# Tuning a nanobody against an EVE domain-containing protein

The target is an EVE domain-containing protein from a Dehalococcoidia bacterium.

Target sequence: MKSSPDQKPHCYFAVFGNPHTPGHVHVEEGGYGHKNLPEDLLQGDLLLLYCTGTYAKYQRSVPGFGIVSEVSKEFKKFKYDYFPFKIPLPLEYIRFQLTNQDLDKLSNIRFDSYWFFRISNESFSSVMRGALLSSNKNVF

Starting nanobody, numbered sequentially along the chain: QVQLQESGGGLVQPGGSLRLSCAASGTILSYFANGWYRQAPGKERELVASINSNGRTRYAESVEGRFTISRDNVKNTLYLQMNSLKPEDTAMYYCRDPLTGSWGQGTQVTVSS

Modelled complex:
């Protein structure tokens, strides 16, 4: 029996606070440690990389997305390849794109324990569709 | 540069209907999420309705069942159909592109006997 068919990647929202706080990182660095690393996080999974209001450069926005390249459950760390958007996606745009369930989860990010959570493929695809199409100037 | 121009406001009696339009240039509305906001005198702007890039709509509780947001991709225009209007719907109505933060100039809706 051959291995199962290709797994669909899971999608996550990963939250970044002020990168000058000890233990925090810049979103472009492509990884960090997190005590609440999702149990189901795997290489190839997709990330929306959200920067909070304390992240001055990207205040309340998603400047890019990530593709998970390495997961260490033992050390509670992961790495990802970073793909910037042409412009950082503002929180208001993100809120319009998320499903109601994922929007509800986003309301809890004021608590650090909610800074890495699963989102639906619908939410991820909605954000990506607008972001990718907006990166090209449209002359129609 | 994204530009948004609202139209279709006016004076109507309670129970009446209006259709607001927001013509967009410098962007393609069907690619993004867009919303209608309103601001009554002395109050903060509030989200009335939104439509995302997949066409999913959301409404404020106060207007659900009476208002319908839609988008015409050929005309690149966002609409708000407002039925069963009440005096409480009196406000300046704005369309907004949250990706760029652009606002239109607004169109006044006044519901009065």
């Amino acid at each position: 029996m051959k291995s199962s068919p290709d797994q669909k990647p899971h999608c996550y929202f990963a939250v970044f606070g002020n990168p000058h706080t000890p233990g925090h990182v810049h979103v472009e660095e492509g990884g960090y440690g997190h005590k609440n690393l999702p149990e189901d996080l795997l290489q190839g999974d997709l990330l929306l990389l959200y920067c909070t209001g304390t992240y001055a450069k990207y205040q309340r926005s998603v400047p890019g997305f990530g593709i998970v390249s390495e997961v260490s459950k033992e050390f509670k760390k992961f790495k990802y390849d970073y793909f910037p958007f042409k412009i950082p996606l503002p929180l208001e745009y993100i809120r319009f794109q998320l499903t109601n369930q994922d929007l509800d989860k986003l309301s809890n990010i004021r608590f650090d324990s909610y800074w890495f959570f699963r989102i639906s493929n619908e939410s991820f695809s909605s954000v990506m569709r607008g972001a990718l199409l907006s990166s090209n100037k449209n002359v129609f | 540069q994204v530009q948004l121009q609202e139209s279709g406001g006016g004076l109507v009696q309670p129970g009446g209907s209006l259709r607001l339009s927001c013509a967009a240039s410098g962007t393609i509305l069907s690619y993004f999420a867009n919303g209608w906001y309103r601001q009554a005198p002395g109050k903060e702007r509030e989200l009335v309705a939104s439509i995302n890039s997949n066409g999913r709509t959301r409404y404020a509780e106060s207007v659900e069942g009476r208002f319908t947001i839609s988008r015409d991709n050929v005309k690149n225009t966002l609409y708000l159909q407002m039925n069963s209007l009440k005096p409480e719907d009196t406000a300046m109505y704005y369309c907004r592109d949250p990706l760029t933060g652009s606002w239109g100039q607004g169109t006044q809706v006044t519901v009065s006997s």

All structures and binding effects here are computed, and only experiments could confirm them.

## The CDR loops and neighboring target residues

How do I28T and R58F affect the starting nanobody? Its I28 grazes target F140, while R58 hydrogen-bonds to target N100 and the backbone of R95 and L98. The pair is predicted to be very harmful, leaving no reliable pose. Phenylalanine cannot supply arginine's side-chain hydrogen bonds, a plausible cause, though I28T may contribute.

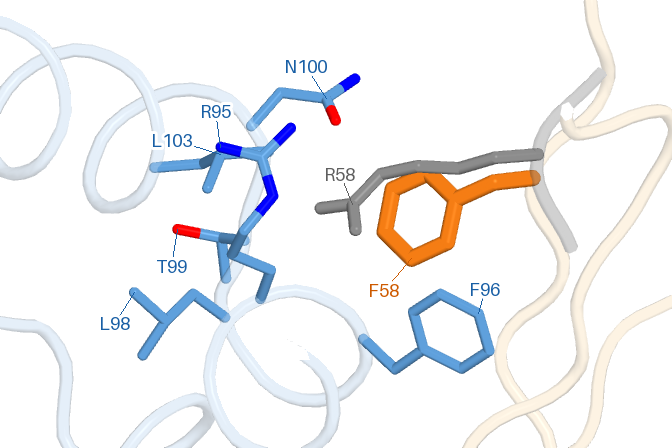
R58F near target R95, L98 and N100, with the old side chain gray, the new one orange and target residues blue. These views use one predicted model apiece and draw its polar contacts as dashes; the text follows the consensus of the predictions, so the two can differ.

What follows from N52H with L99Q? Binder N52 rests against target Q97, and binder L99 against target I87 and Y93. This design is a much poorer predicted binder, with no dependable placement. Glutamine may be too polar for that hydrophobic patch, and histidine too bulky beside Q97.

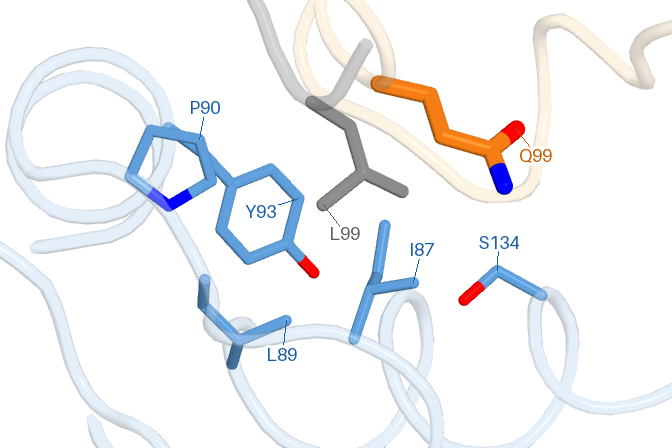
L99Q, overlaid on the earlier pose, near target I87 and Y93.

What about N52E, R58P and L99P together? The original residues contact target Q97, the R95–N100 stretch and the I87/Y93 patch, respectively. The set is predicted to be severely harmful, and the complex cannot be modelled with confidence. The prolines remove long contacting side chains and may also distort the backbone.

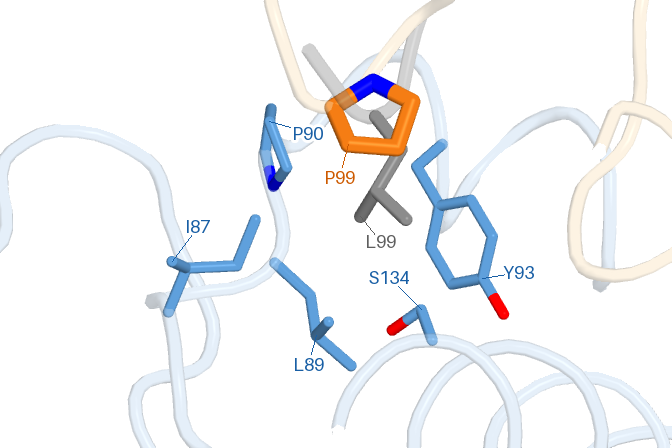
L99P, superimposed on the earlier pose, beside target I87 and Y93.

How do the aspartates of Y31D, N34D and N52D fare? In the nanobody, Y31 lies against target L133, N34 brushes target F96, and N52 meets target Q97. The result is a far poorer predicted binder without a credible pose. Burying negative charges against these uncharged residues is probably costly.

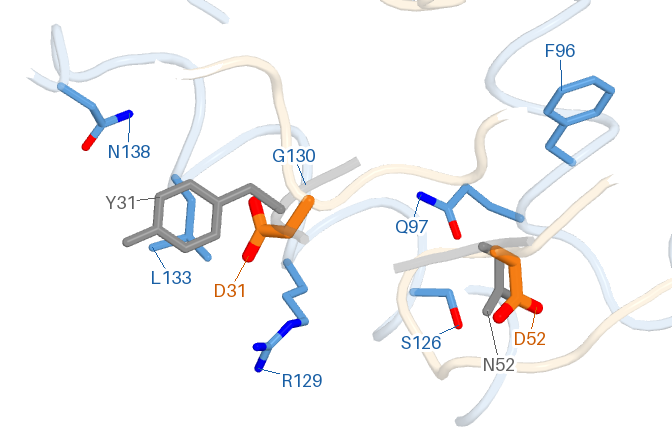
Y31D and N52D, placed on the earlier pose, near target F96, Q97 and L133.

## CDR2 and the region around target E122

What happens with R56E and L99F? Binder R56 forms a salt bridge with target E122 and hydrogen-bonds to the backbone of target F96, Q97 and L98; binder L99 covers target I87 and Y93. The combination is predicted to be very harmful, and no trustworthy pose emerges. Glutamate could repel E122, while phenylalanine may fit leucine's space badly.

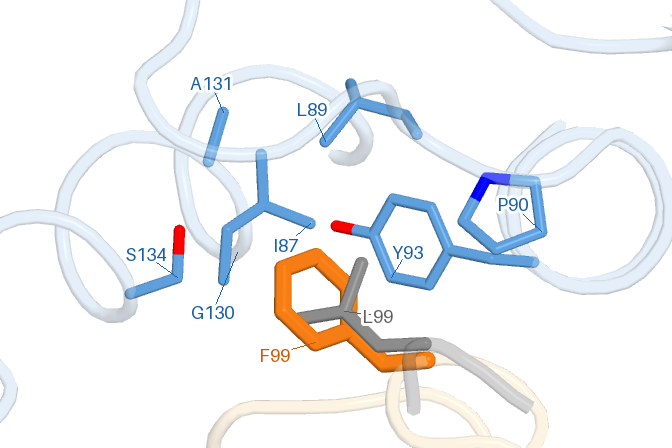
L99F among target I87, L89 and Y93.

How does Y31R with R56W compare? These replace the tyrosine on target L133 and the arginine paired with target E122. Together they are predicted to be harmless, with no clear gain, so the starting design remains the current lead. Binder R31 still meets L133, and W56 lies along target Q97, L98, T99, E122 and S126. Binder N52 and N54 gain hydrogen bonds to the target's F96 backbone and R129, respectively. These contacts may offset the lost salt bridge.

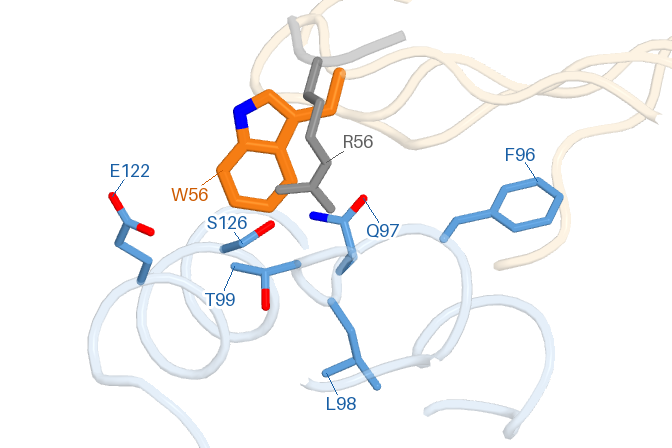
R56W beside target Q97, L98, T99 and E122.

And Y31H, R56L and G101Q? The first two again alter contacts with target L133 and E122, while binder G101 has no steady partner. This design is a better predicted binder and becomes the current lead. Binder H31 keeps the L133 contact, L56 only skims target L98 and T99, and Q101 reaches target P90. Binder A33 now packs against target Q97, and N52 hydrogen-bonds to that residue's backbone. The added contacts may explain the gain, but no mutation can be credited alone.

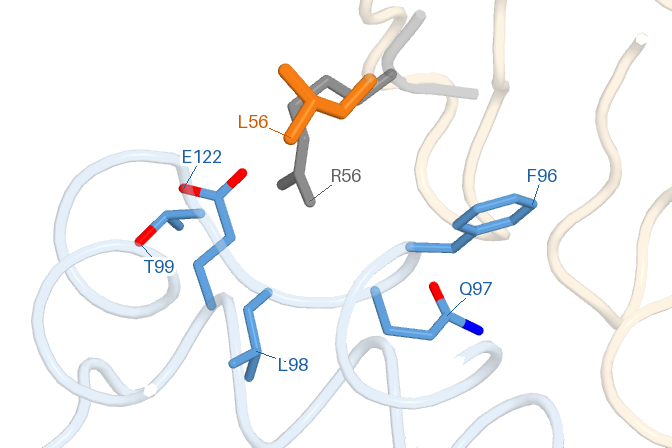
R56L near target L98, T99 and E122.

## CDR1, CDR3 and the target helices

What do R96D, P98S and L99P do to the current lead? Binder R96 forms a salt bridge with target E92, P98 nestles against target E92, Y93 and F96, and L99 meets target I87 and Y93. They are predicted to be highly harmful, yielding no convincing pose. Aspartate would face a like charge, and the other mutations probably weaken hydrophobic packing.

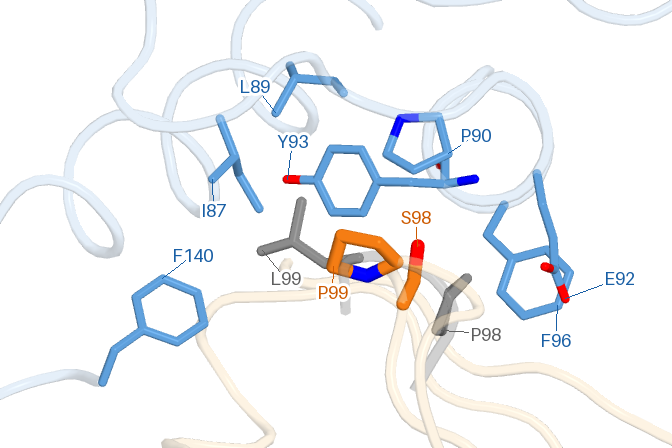
P98S and L99P, overlaid on the earlier pose, near target I87, E92, Y93 and F96.

Where do H31F, R58G and L99P lead? Binder H31 touches target L133, R58 adds packing against target L103 to its hydrogen bonds, and L99 sits on the I87/Y93 patch. The design is a much poorer predicted binder whose placement is uncertain. Since tyrosine works at binder position 31, the losses at 58 and 99 are likelier causes than the similar phenylalanine.

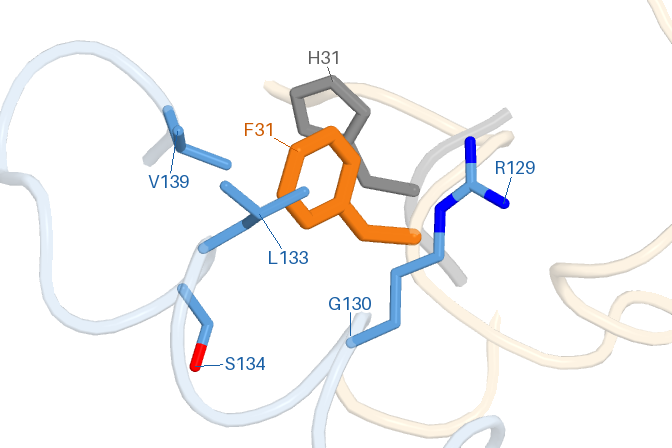
H31F, superimposed on the earlier pose, near target R129 and L133.

What is the effect of F32Q with P98V? Binder F32 lies against target G130 and S134, and P98 against target E92, Y93 and F96. The pair is predicted to be helpful and is carried forward. Binder Q32 hydrogen-bonds to the G130 backbone, while V98 keeps proline's partners. Binder A33 gains contact with target Y93 and S53 with target R129, although Y37 loses target F96. Glycine leaves its backbone accessible, which may suit glutamine's amide.

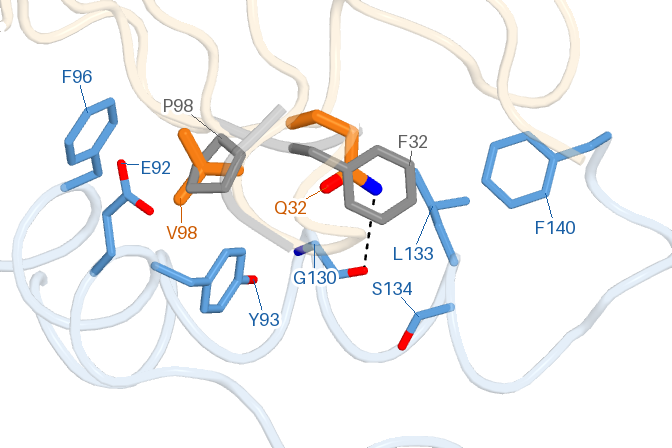
F32Q and P98V near target G130, S134, Y93 and F96.

How about N34F with two reversions, L56R and V98P? Binder N34 grazes target F96, L56 grazes target L98, T99 and N100, and V98 contacts target E92, Y93 and F96. This is a better predicted binder and takes over as the current lead. Binder R56 regains the E122 salt bridge and bonds to the backbone of target Q97 and L98. Binder P98 keeps valine's partners, and Y37 returns to F96. The restored arginine contacts may help; F34 scarcely reaches F96, so contacts reveal little about its role.

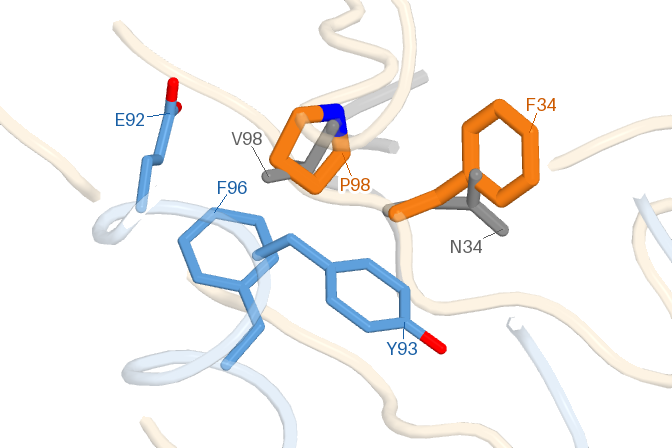
V98P and N34F near target E92, Y93 and F96.

## Around target Q97, G130 and E92

What comes of Q32Y, S53Y and R96K? Binder Q32 bonds to the target's G130 backbone, S53 to target Q97 and the backbone of S126 and G130, and R96 pairs with target E92. The set is predicted to be harmful. Binder K96 preserves the salt bridge, but the tyrosines trade side-chain hydrogen bonds for packing around target R129. Binder H31 also loses a hydrogen bond to R129. Large rings probably suit this polar network less well.

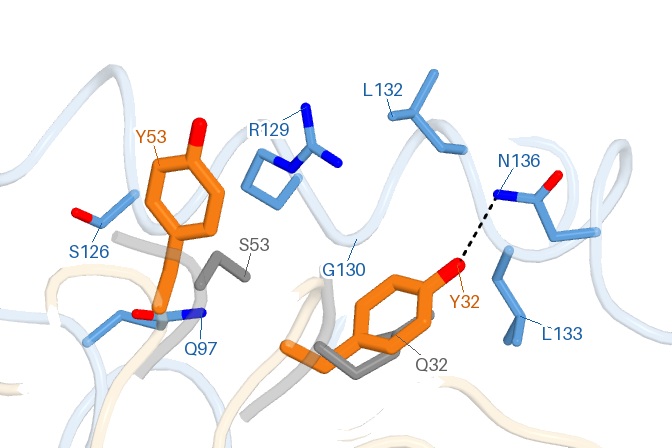
S53Y and Q32Y near target Q97, S126, R129 and G130.

How does the current lead respond to N52F and R56W? Both original residues bond to the backbone of target Q97, and R56 also engages target L98 and E122. The design is a far poorer predicted binder, lacking a reliable pose. Tryptophan was tolerated at 56 earlier, so suspicion falls on N52F or on crowding between the rings.

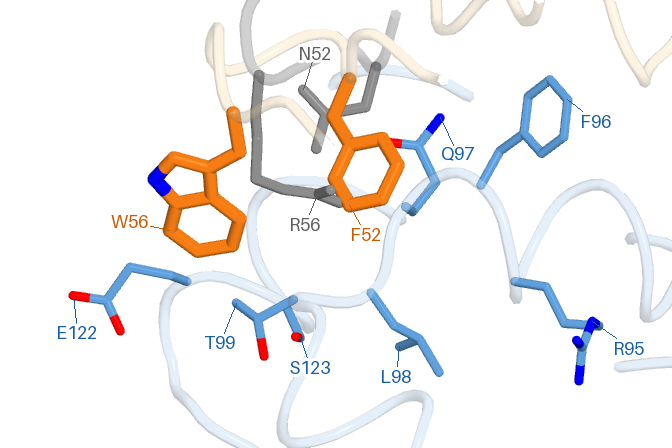
R56W and N52F near target F96, Q97 and E122.

What changes with I28L, S50G and S53P? Binder I28 now packs against target L133, V139 and F140, S50 meets target F96, and S53 links target Q97, S126 and G130. These mutations are predicted to be very harmful. Binder L28 merely brushes target K137, G50 barely reaches F96, and P53 makes only faint contact with target Q97 and R129. Proline lacks serine's hydroxyl and backbone NH, which likely compounds the lost packing.

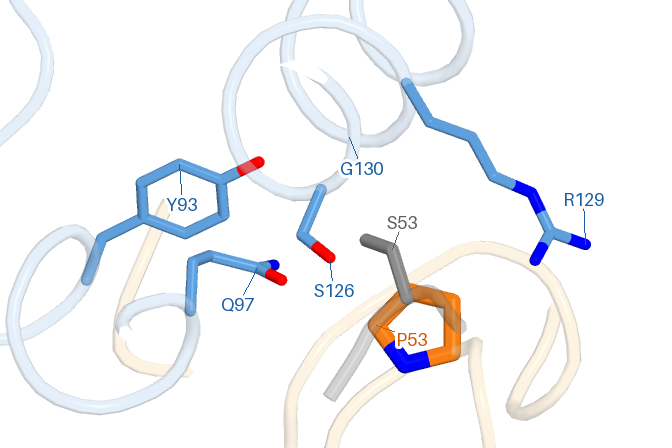
S53P beside target Q97, S126 and G130.

## The CDR1 flank and CDR3 over target Y93

What do G26F and P98G bring? Binder G26 has no steady target contact, whereas P98 sits against target E92, Y93 and F96. The outcome is a much poorer predicted binder. Binder F26 finds no partner, G98 only skims the patch, and S53 loses its hold on target S126. Glycine probably leaves a gap and loosens CDR3, though an indirect effect of F26 is possible.

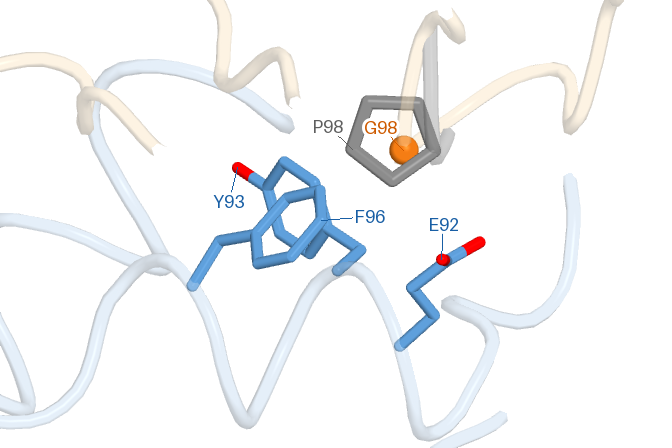
P98G facing target E92, Y93 and F96.

How do T27I, Q32R and R96K perform? Binder T27 makes no lasting contact, Q32 bonds to target G130, and R96 pairs with target E92. The trio is predicted to be harmless but no improvement, so it is not kept. Binder I27 stays clear of the target, R32 just brushes target S134, and K96 retains the salt bridge. New hydrogen bonds from binder N54 to target R129 and from Q101 to E92 may compensate for the lost G130 bond.

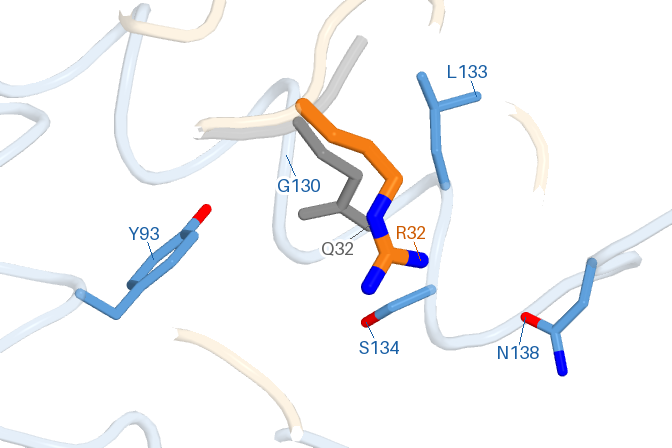
Q32R near target G130, L133 and S134.

What about G35P, P98I and L99A? Binder G35 grazes target F96, P98 contacts target E92, Y93 and F96, and L99 spans target I87, L89 and Y93. The combination is predicted to be strongly harmful. Binder P35 packs against F96 and I98 keeps proline's partners, but A99 reaches only Y93, and Y37 loses F96. Shortening residue 99 likely uncovers the hydrophobic patch, while proline may strain the strand at 35.

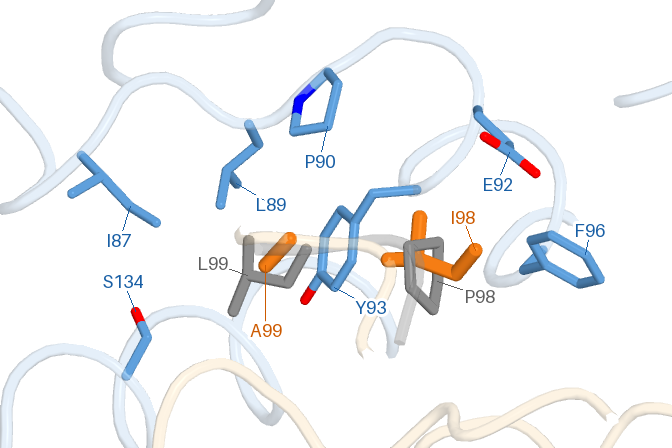
P98I and L99A near target I87, L89, Y93 and F96.

## What this target wants from a binder

The best design comes from the N34F, L56R and V98P step and differs from the start by Y31H, F32Q, N34F and G101Q. It is a far better predicted binder than the start, with a moderately confident modelled interface.

Final sequence: QVQLQESGGGLVQPGGSLRLSCAASGTILSHQAFGWYRQAPGKERELVASINSNGRTRYAESVEGRFTISRDNVKNTLYLQMNSLKPEDTAMYYCRDPLTQSWGQGTQVTVSS

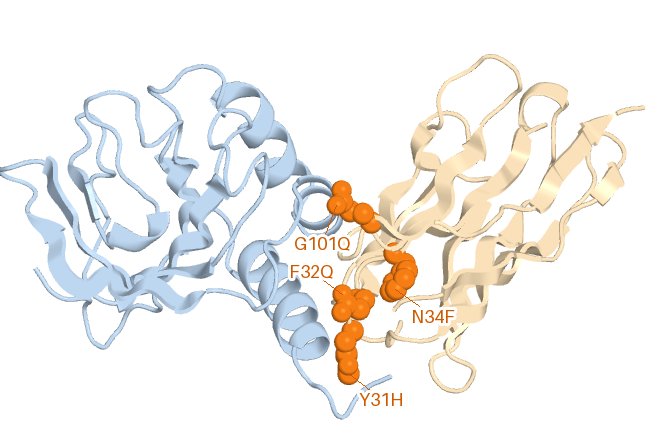
The final complex, with the target pale blue, the binder pale orange and side chains that differ from the start as orange spheres.

The predictions favor snug packing around target F96 and Y93, supplied by binder A33, Y37, L47, S50 and a compact residue at 98, proline or valine. Binder L99 covers target I87, L89 and Y93, and I28 meets target L133, V139 and F140.

Around this core, they favor small polar residues at binder 52 and 53 beside target Q97, arginine at 58 for the target backbone and N100, and a positive charge at 96 for target E92. Binder 56 is more permissive, although the best design uses arginine to reach target E122. Binder H31, Q32 and Q101 add contacts with target R129, G130 and P90, respectively.

The predictions argue against acidic residues facing target E92 or E122, glycine at binder 98, and bulk or proline at 53. Every design replacing binder N52, R58 or L99 is a much poorer predicted binder, though each also carries other mutations.